# Designing a nanobody against a dinitrogenase iron-molybdenum cofactor biosynthesis domain-containing protein

Target, from the FCB group: MENKMEKVLYAVPAIGGKLSPHFGHSENFVIVETENNVITKQYSLDPPEHVPGAYPSFLAGKGVNFVIAGGMGQRAVDIFTQNGITVIIGADSIEPNILVKAHLDNLLETGNNSCDSEHHGHEGDHEHHHHN

Starting nanobody (both chains numbered sequentially): QVQLVESGGGLVQAGASLRLSCAASGSALSSGRYLMGWYRQAPGKQRELVAAISSERDSINYADSVKGRFTISRDRAKNMVYLQMNSLKPEDTAVYYCNFYARPGGRPVLSWGQGTQVTVSS

Backbone model:
């Protein structure tokens, strides 16, 4: 009840209108705003000047909650996490709004949706999720 | 793994209606969790979202430019997705593509149809 206006912001590093396969080689960040699991707004931001650690601080300052990326080194992931941003790695190089919609609908969940882990002795372990 | 066939495009006058259909077939449809939608691309522009619908929650998103005029729907039994386009404007002129996205078993399946032309004359 009190959280009916849940706003969540995604940043997707992009090139040519699609997710950039490498975080550091993007032309811009596509920001996708969502509210109650519905995409409400999309726009682009130019990255700040290239200084180590600048992107996580910049995006955190914009209120970004999630970054969806193709490839990113663990050091960079840690810096995003330290800034309160959850990083989703291994995403396909496709349009950012498809990726965000997929995440909202639990299609990008990697830790909870492994197909290899059907039930090979996982009767008392519910680590895998399909959807909610 | 999924094939998409669009139909229903054409040349119409401003203010008219069209209904686009997308027939989906293939093994990834049985995964139970997927996105389908309509995108469009006008000459010299990037492909943009028009409407998307998820299999899990029937959650729907529309581009702001089409809200109130376009309606996405689906027939799960026939594996069809539709786009009802009312009050068409010349700026709706584009190739309209059906899209399917899923990650069965963590492995992406992305399909686009060949597109259907919609041309709206003033």
């Amino acid at each position: 009840m009190e959280n009916k206006m849940e706003k969540v912001l995604y940043a997707v590093p992009a090139i040519g209108g699609k997710l950039s396969p490498h975080f550091g080689h993007s032309e811009n960040f596509v920001i996708v705003e969502t509210e109650n699991n519905v995409i409400t707004k999309q726009y682009s931001l130019d990255p700040p000047e290239h200084v180590p650690g600048a992107y996580p601080s910049f995006l955190a300052g914009k209120g970004v909650n999630f970054v969806i990326a193709g490839g990113m080194g663990q050091r960079a992931v840690d810096i995003f996490t330290q800034n309160g941003i959850t990083v989703i790695i291994g995403a396909d190089s496709i349009e950012p709004n498809i990726l965000v919609k997929a995440h909202l609908d639990n299609l990008l969940e990697t830790g909870n949706n492994s197909c290899d882990s059907e039930h090979h002795g996982h009767e008392g372990d519910h680590e895998h999720h399909h959807h909610n | 793994q999924v094939q998409l066939v669009e139909s229903g495009g054409g040349l119409v006058q401003a203010g008219a209606s069209l209904r686009l259909s997308c027939a989906a077939s293939g093994s990834a449809l049985s995964s139970g969790r997927y996105l389908m939608g309509w995108y469009r691309q006008a000459p010299g522009k990037q492909r943009e979202l028009v409407a998307a619908i998820s299999s899990e929650r029937d959650s729907i998103n529309y581009a702001d430019s089409v809200k109130g005029r376009f309606t996405i729907s689906r027939d799960r039994a026939k594996n069809m997705v539709y786009l009802q386009m009312n009050s068409l404007k010349p700026e709706d002129t584009a190739v309209y593509y059906c899209n399917f996205y899923a990650r069965p078993g963590g492995r992406p399946v992305l399909s686009w149809g060949q597109g259907t032309q919609v041309t709206v004359s003033s």

All structures and binding outcomes here are computed predictions, with no experimental measurement behind them.

## 1. Binder positions 33 and 34

In CDR1, R33 hydrogen-bonds to the target's N106 backbone and rests against its L107, which binder Y34 grazes. What follows from R to T at position 33 together with Y to W at position 34?

Predicted binding is essentially unchanged, so the starting sequence remains the working design. Threonine loses the hydrogen bond but still meets target L107, and tryptophan stays peripheral. That bond may be dispensable here.

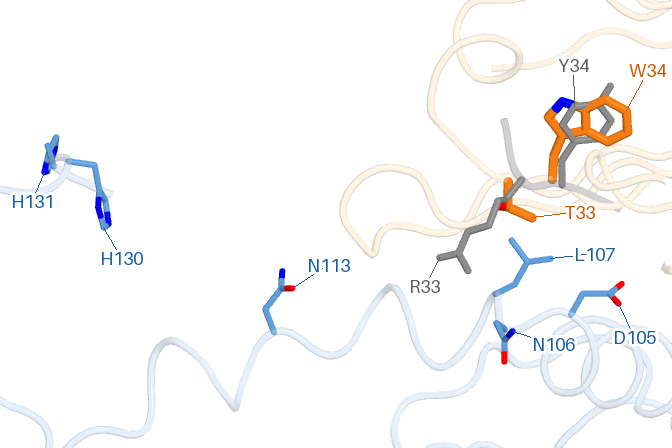
Positions 33 (R to T) and 34 (Y to W) near target D105, N106 and L107, with old side chains gray, new ones orange and target residues blue. Each close-up shows one of several predicted models, with close polar atoms joined by dashes; some don't hold up in repeat predictions, and the text doesn't count them.

## 2. Binder position 99

N99, in CDR3, brushes the target's I98. What does N to V at position 99 do?

The candidate ranks about the same and is set aside. Valine makes equally little contact, probably too little for its hydrophobicity to matter. Elsewhere, binder R47 loses its salt bridge to target E95.

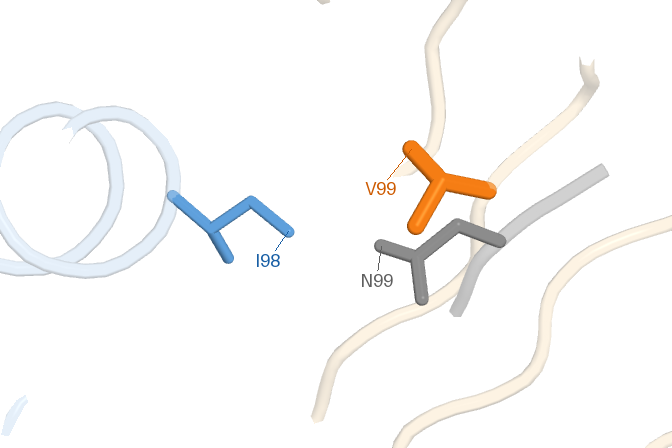
N to V at position 99, with target I98.

## 3. Binder position 56

E56, in CDR2, lightly touches the target's D105. How does E to R at position 56 fare?

Predicted binding holds steady, and the mutation is not kept. Arginine skims target L104, D105 and N106 without forming a salt bridge, which may be why reversing the charge gains nothing.

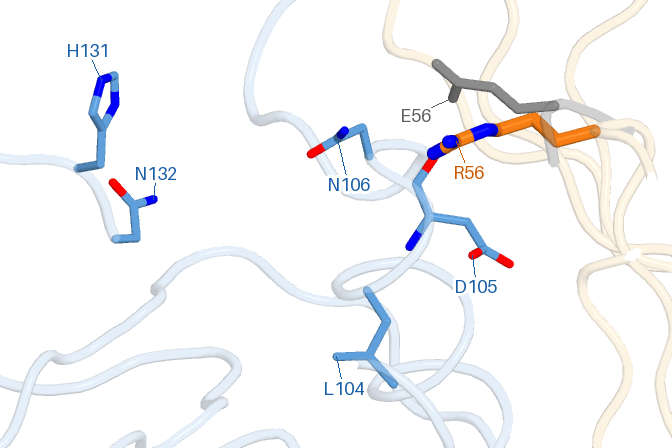
E to R at position 56, with target L104, D105 and N106.

## 4. Binder position 101

Y101, in CDR3, hydrogen-bonds to the target's D92 and packs against that residue and target I94, I98, A102 and L108. What happens with Y to L at position 101?

The candidate is predicted to bind far more weakly and is dropped. No reliable bound arrangement emerges. Leucine is hydrophobic, but probably cannot replace the ring's broad surface and hydrogen-bonding hydroxyl.

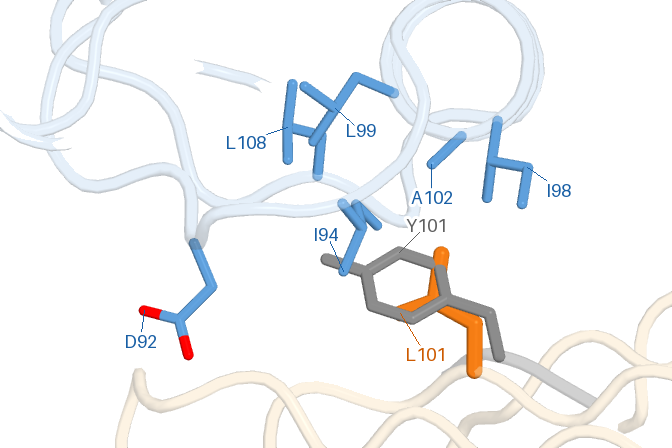
Y to L at position 101, with target D92, I94, I98, A102 and L108.

## 5. Binder position 101

With the same tyrosine spanning target D92 and the neighboring hydrophobic patch, what about Y to E at position 101?

Predicted binding is sharply reduced, so tyrosine stays. The complex cannot be modelled with confidence. Glutamate would plausibly put a negative charge beside target D92 and among nonpolar side chains.

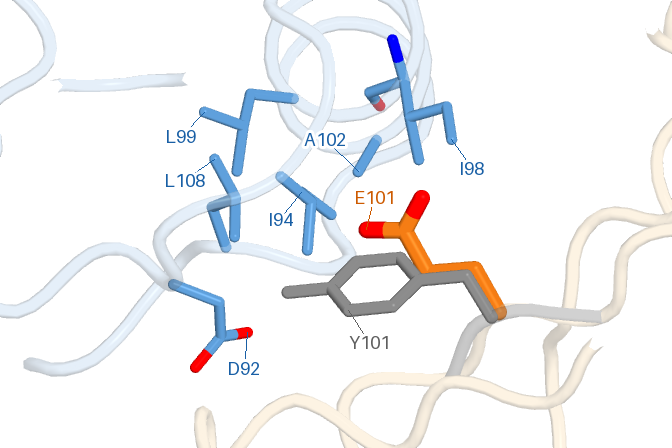
Y to E at position 101, laid onto the earlier design's pose, with target D92, I94 and I98.

## 6. Binder position 56

E56 still sits at the fringe of the target's D105. What comes of E to H at position 56?

The modelled interaction gets stronger, and this becomes the working design. Histidine has no consistent target contact in this model, so contacts do not explain the gain. Since arginine did not help, a mostly neutral side chain may suit this spot better than either charge.

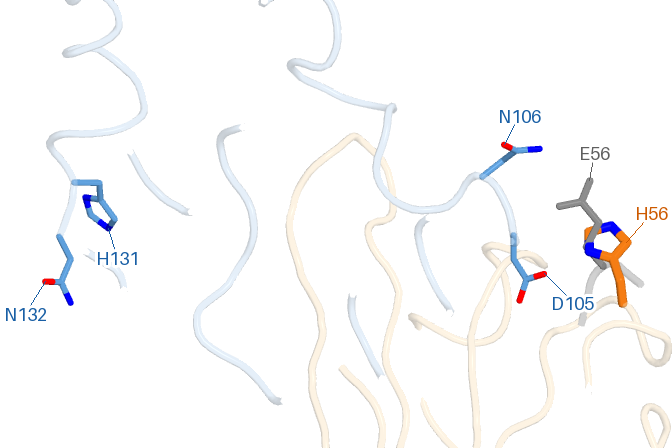
E to H at position 56, with target D105 and N106.

## 7. Binder position 103

R103, in CDR3, forms a salt bridge with the target's D92 and leans on its L108. How does R to H at position 103 compare?

It ranks lower, and arginine is retained. Histidine instead touches target E109 and hydrogen-bonds to its backbone. Shorter and largely uncharged, it apparently cannot make up for the lost salt bridge.

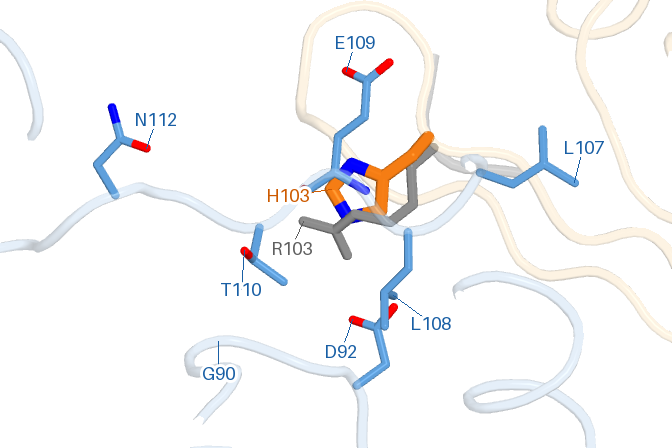
R to H at position 103, with target D92, L108 and E109.

## 8. Binder position 52

A52, in CDR2, only just reaches the target's K101. What is the effect of A to M at position 52?

Predicted binding is improved, and M52 joins H56 in the working design. Methionine lies against target N97, I98 and K101. Its long, flexible, nonpolar side chain probably fills space that alanine leaves open along this helix.

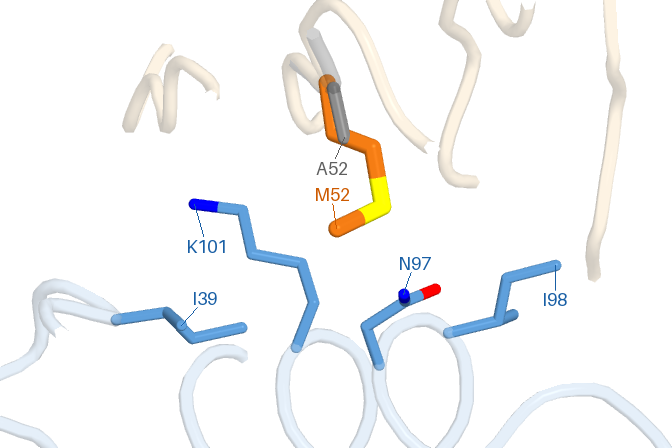
A to M at position 52, with target N97, I98 and K101.

## 9. Binder positions 33 and 54

R33 hydrogen-bonds to the target's N106 backbone, while binder S54 in CDR2 contacts target D105. What results from R to Y at position 33 with S to D at position 54?

The candidate is predicted to bind more weakly, and neither mutation is kept. Tyrosine hydrogen-bonds to target D105 and packs against it and L107, while binder L35 loses contact with L107. The new aspartate sits close to target D105, making repulsion a likely cause, though the two mutations are not tested separately.

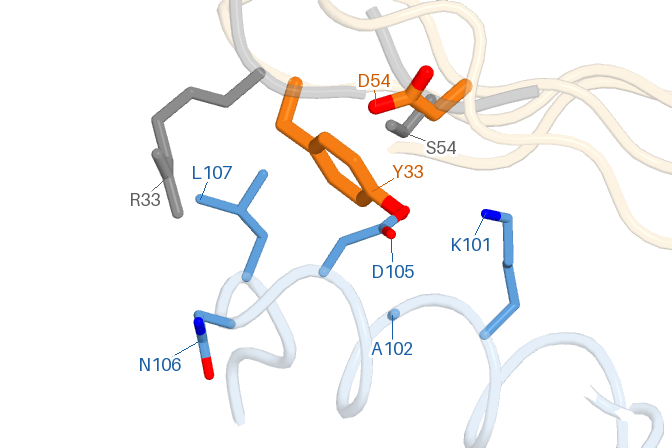
R to Y at position 33 and S to D at position 54, with target D105, N106 and L107.

## 10. Binder position 99

N99 remains in glancing contact with the target's I98. What does N to Q at position 99 bring?

The ranking hardly moves, so asparagine stays. The longer glutamine does pack against target I98, but this contact seems to contribute little.

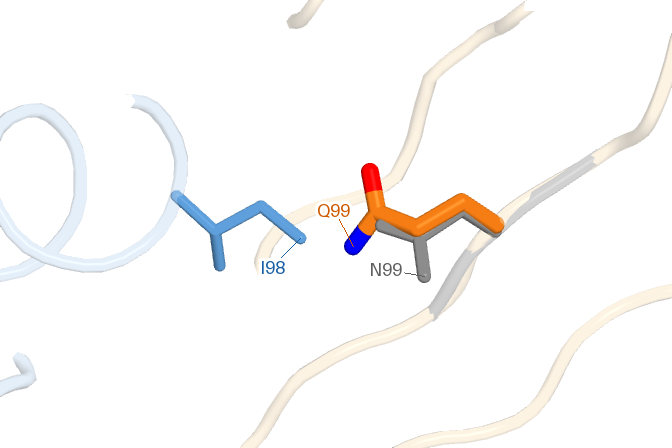
N to Q at position 99, with target I98.

## 11. Binder positions 34 and 107

Y34 grazes the target's L107, and binder R107 in CDR3 has no lasting target contact. How do Y to N at position 34 and R to I at position 107 fare together?

The modelled interaction gets stronger, and both mutations enter the working design. Neither new residue gains contacts. Elsewhere, binder R33 gains a salt bridge to target E109, and binder S54 trades packing for a hydrogen bond with target D105. Binder Y101 gains packing on target D92 and loses it on A102. The benefit may be indirect, through loop positioning, and cannot be assigned to either mutation alone.

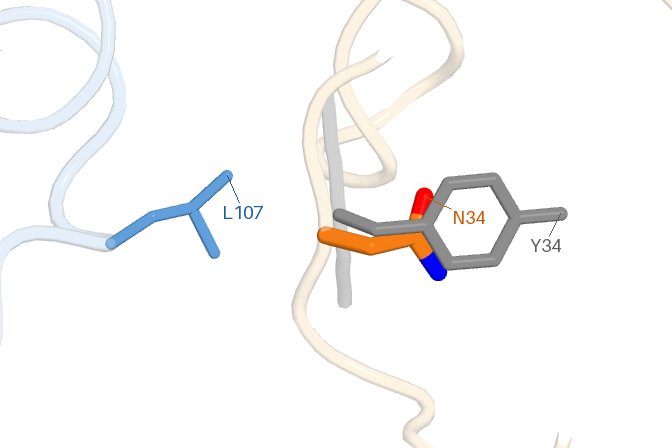
Y to N at position 34, with target L107.

## 12. Binder position 106

G106, in CDR3, makes no regular contact with the target. What happens with G to R at position 106?

The candidate ranks far lower and is discarded. Arginine finds no stable partner either. Despite some new contacts elsewhere, binder L35 and H56 lose touch with target L107, and binder S59 loses its hydrogen bond to target D105. The loop may need a backbone shape that glycine adopts most easily.

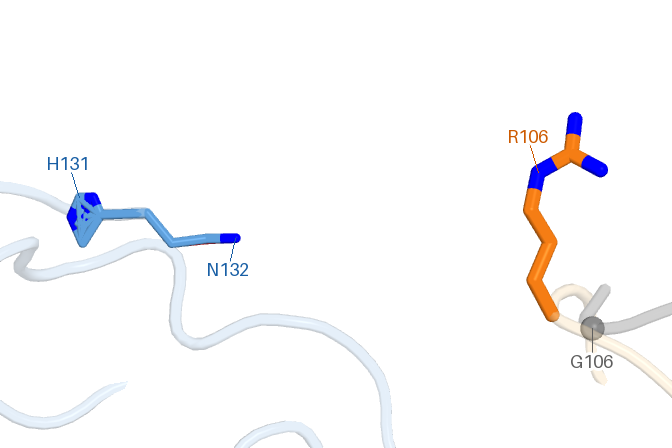
G to R at position 106, with target H131 and N132.

## 13. Binder position 106

Starting again from that noncontacting glycine, what does G to L at position 106 do?

Predicted binding is reduced, and glycine remains. Leucine makes no consistent contact, and amid other shifts binder H56 again leaves target L107. Losses with both charged and nonpolar replacements suggest that loop geometry matters here.

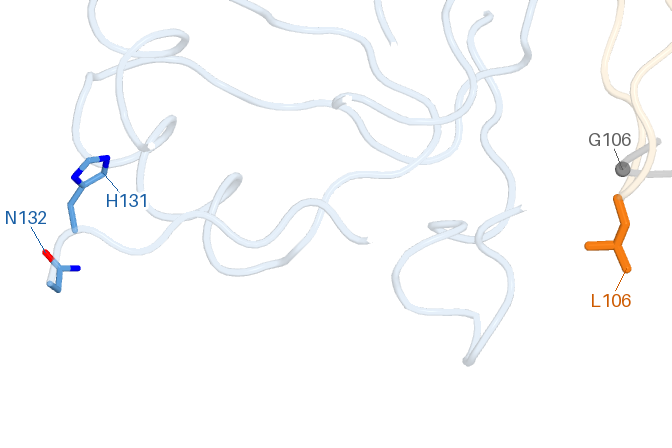
G to L at position 106, with target H131 and N132.

## 14. Binder position 108

P108, in CDR3, rests against the target's D92. What follows from P to Y at position 108?

The modelled interaction gets much weaker, so proline stays. Tyrosine still meets target D92, but binder R33 loses its links to target N106 and E109, bonding to the D105 backbone instead. Proline's rigidity may help set how the whole nanobody sits.

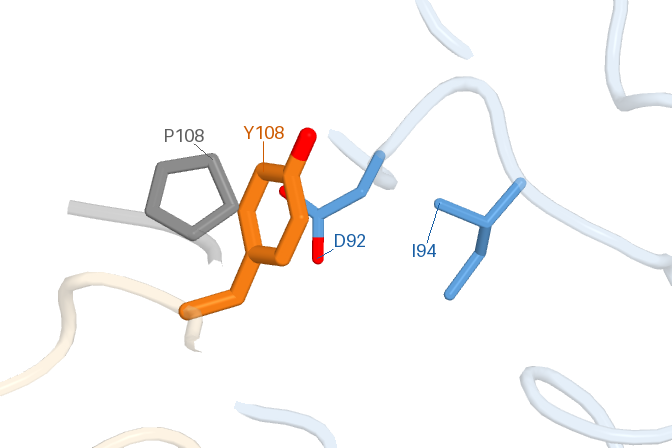
P to Y at position 108, with target D92 and I94.

## 15. Binder positions 33 and 52

R33 engages the target's N106 backbone, L107 and E109, while binder M52 lies against target N97 and K101. What comes of R to K at position 33 with M to A at position 52?

The candidate is predicted to bind much more weakly and is not adopted. Lysine keeps the N106 and L107 contacts but loses the E109 salt bridge, and alanine no longer reaches N97. Candidate 8 suggests that removing methionine accounts for some of the drop, though lysine's share is unknown.

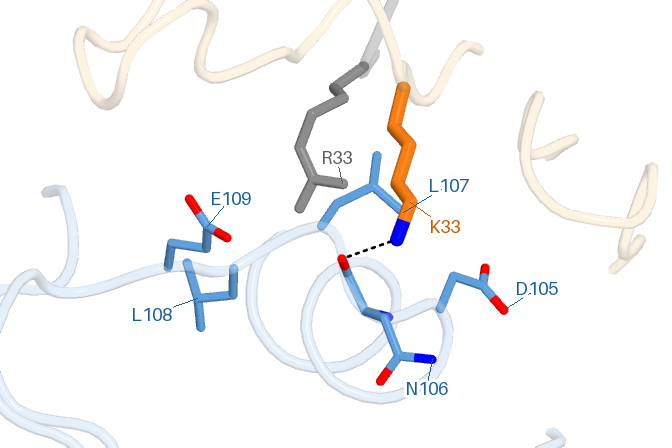
R to K at position 33, with target N106, L107 and E109.

## 16. Binder position 101

Y101 now hydrogen-bonds to the target's D92 and packs against it, I94 and I98. How does Y to D at position 101 compare?

Predicted binding falls steeply, and tyrosine is kept. The model finds no dependable placement for the nanobody. Like glutamate, aspartate probably gives up the ring's packing while bringing like charges together.

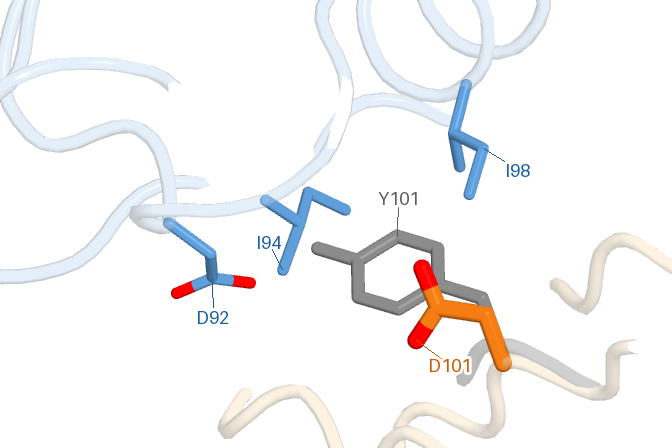
Y to D at position 101, laid onto the earlier design's pose, with target D92, I94 and I98.

## 17. Binder position 56

In the working design, H56 now nestles against the target's D105 and L107. What does H to N at position 56 change?

Predicted binding is about the same, and histidine stays. Asparagine preserves both contacts and adds a hydrogen bond to the D105 backbone. This fits the idea that a neutral polar residue suffices here.

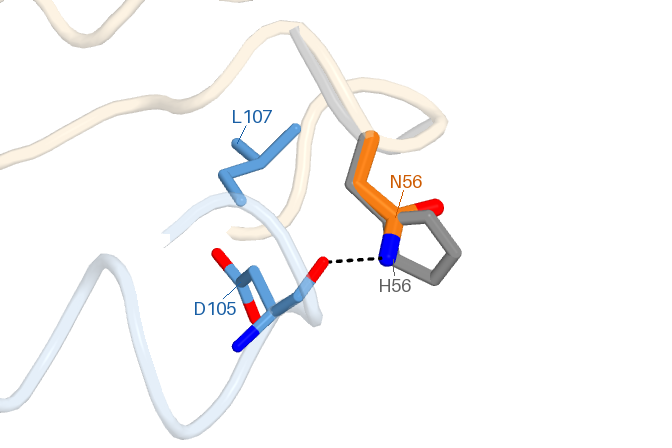
H to N at position 56, with target D105 and L107.

## The resulting design

Candidate 11 is the best overall. It carries Y to N at position 34, A to M at position 52, E to H at position 56 and R to I at position 107. It ranks far higher than the starting nanobody, and its interface is predicted with confidence.

Final sequence: QVQLVESGGGLVQAGASLRLSCAASGSALSSGRNLMGWYRQAPGKQRELVAMISSHRDSINYADSVKGRFTISRDRAKNMVYLQMNSLKPEDTAVYYCNFYARPGGIPVLSWGQGTQVTVSS

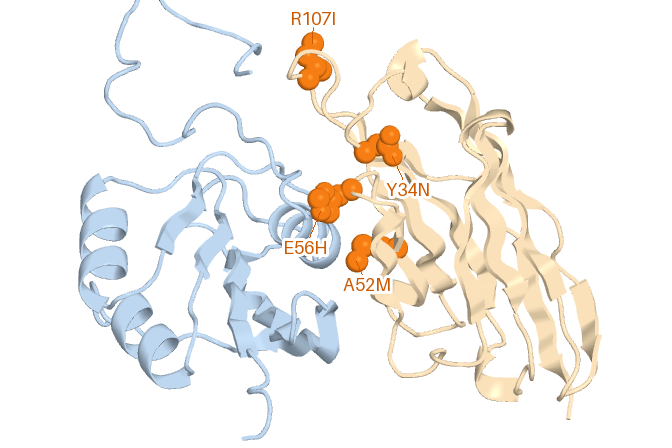
The whole final complex, with the target pale blue, the binder pale orange and side chains that differ from the start as orange spheres.

## What this target wants from a binder

Around target D92, I94 and I98, the predictions favor tyrosine at binder position 101, combining a broad ring with a hydrogen bond. They also favor arginine at binder position 103 to pair with D92, and glycine at 106 and proline at 108, probably to shape CDR3.

Along the target helix bearing N97, K101 and D105, they favor methionine's nonpolar reach at binder position 52 and a neutral polar residue at 56. Binder Y39, S54, S59 and N61 supply hydrogen bonds on this side, and R33 reaches target N106, L107 and E109, although their individual contributions are not isolated. Binder N34 and I107 are favored as a pair, while position 99 tolerates both substitutions tried.

The predictions argue against placing acidic side chains beside target D92 or D105, shrinking binder Y101 or M52, and replacing binder G106 or P108 with bulky residues.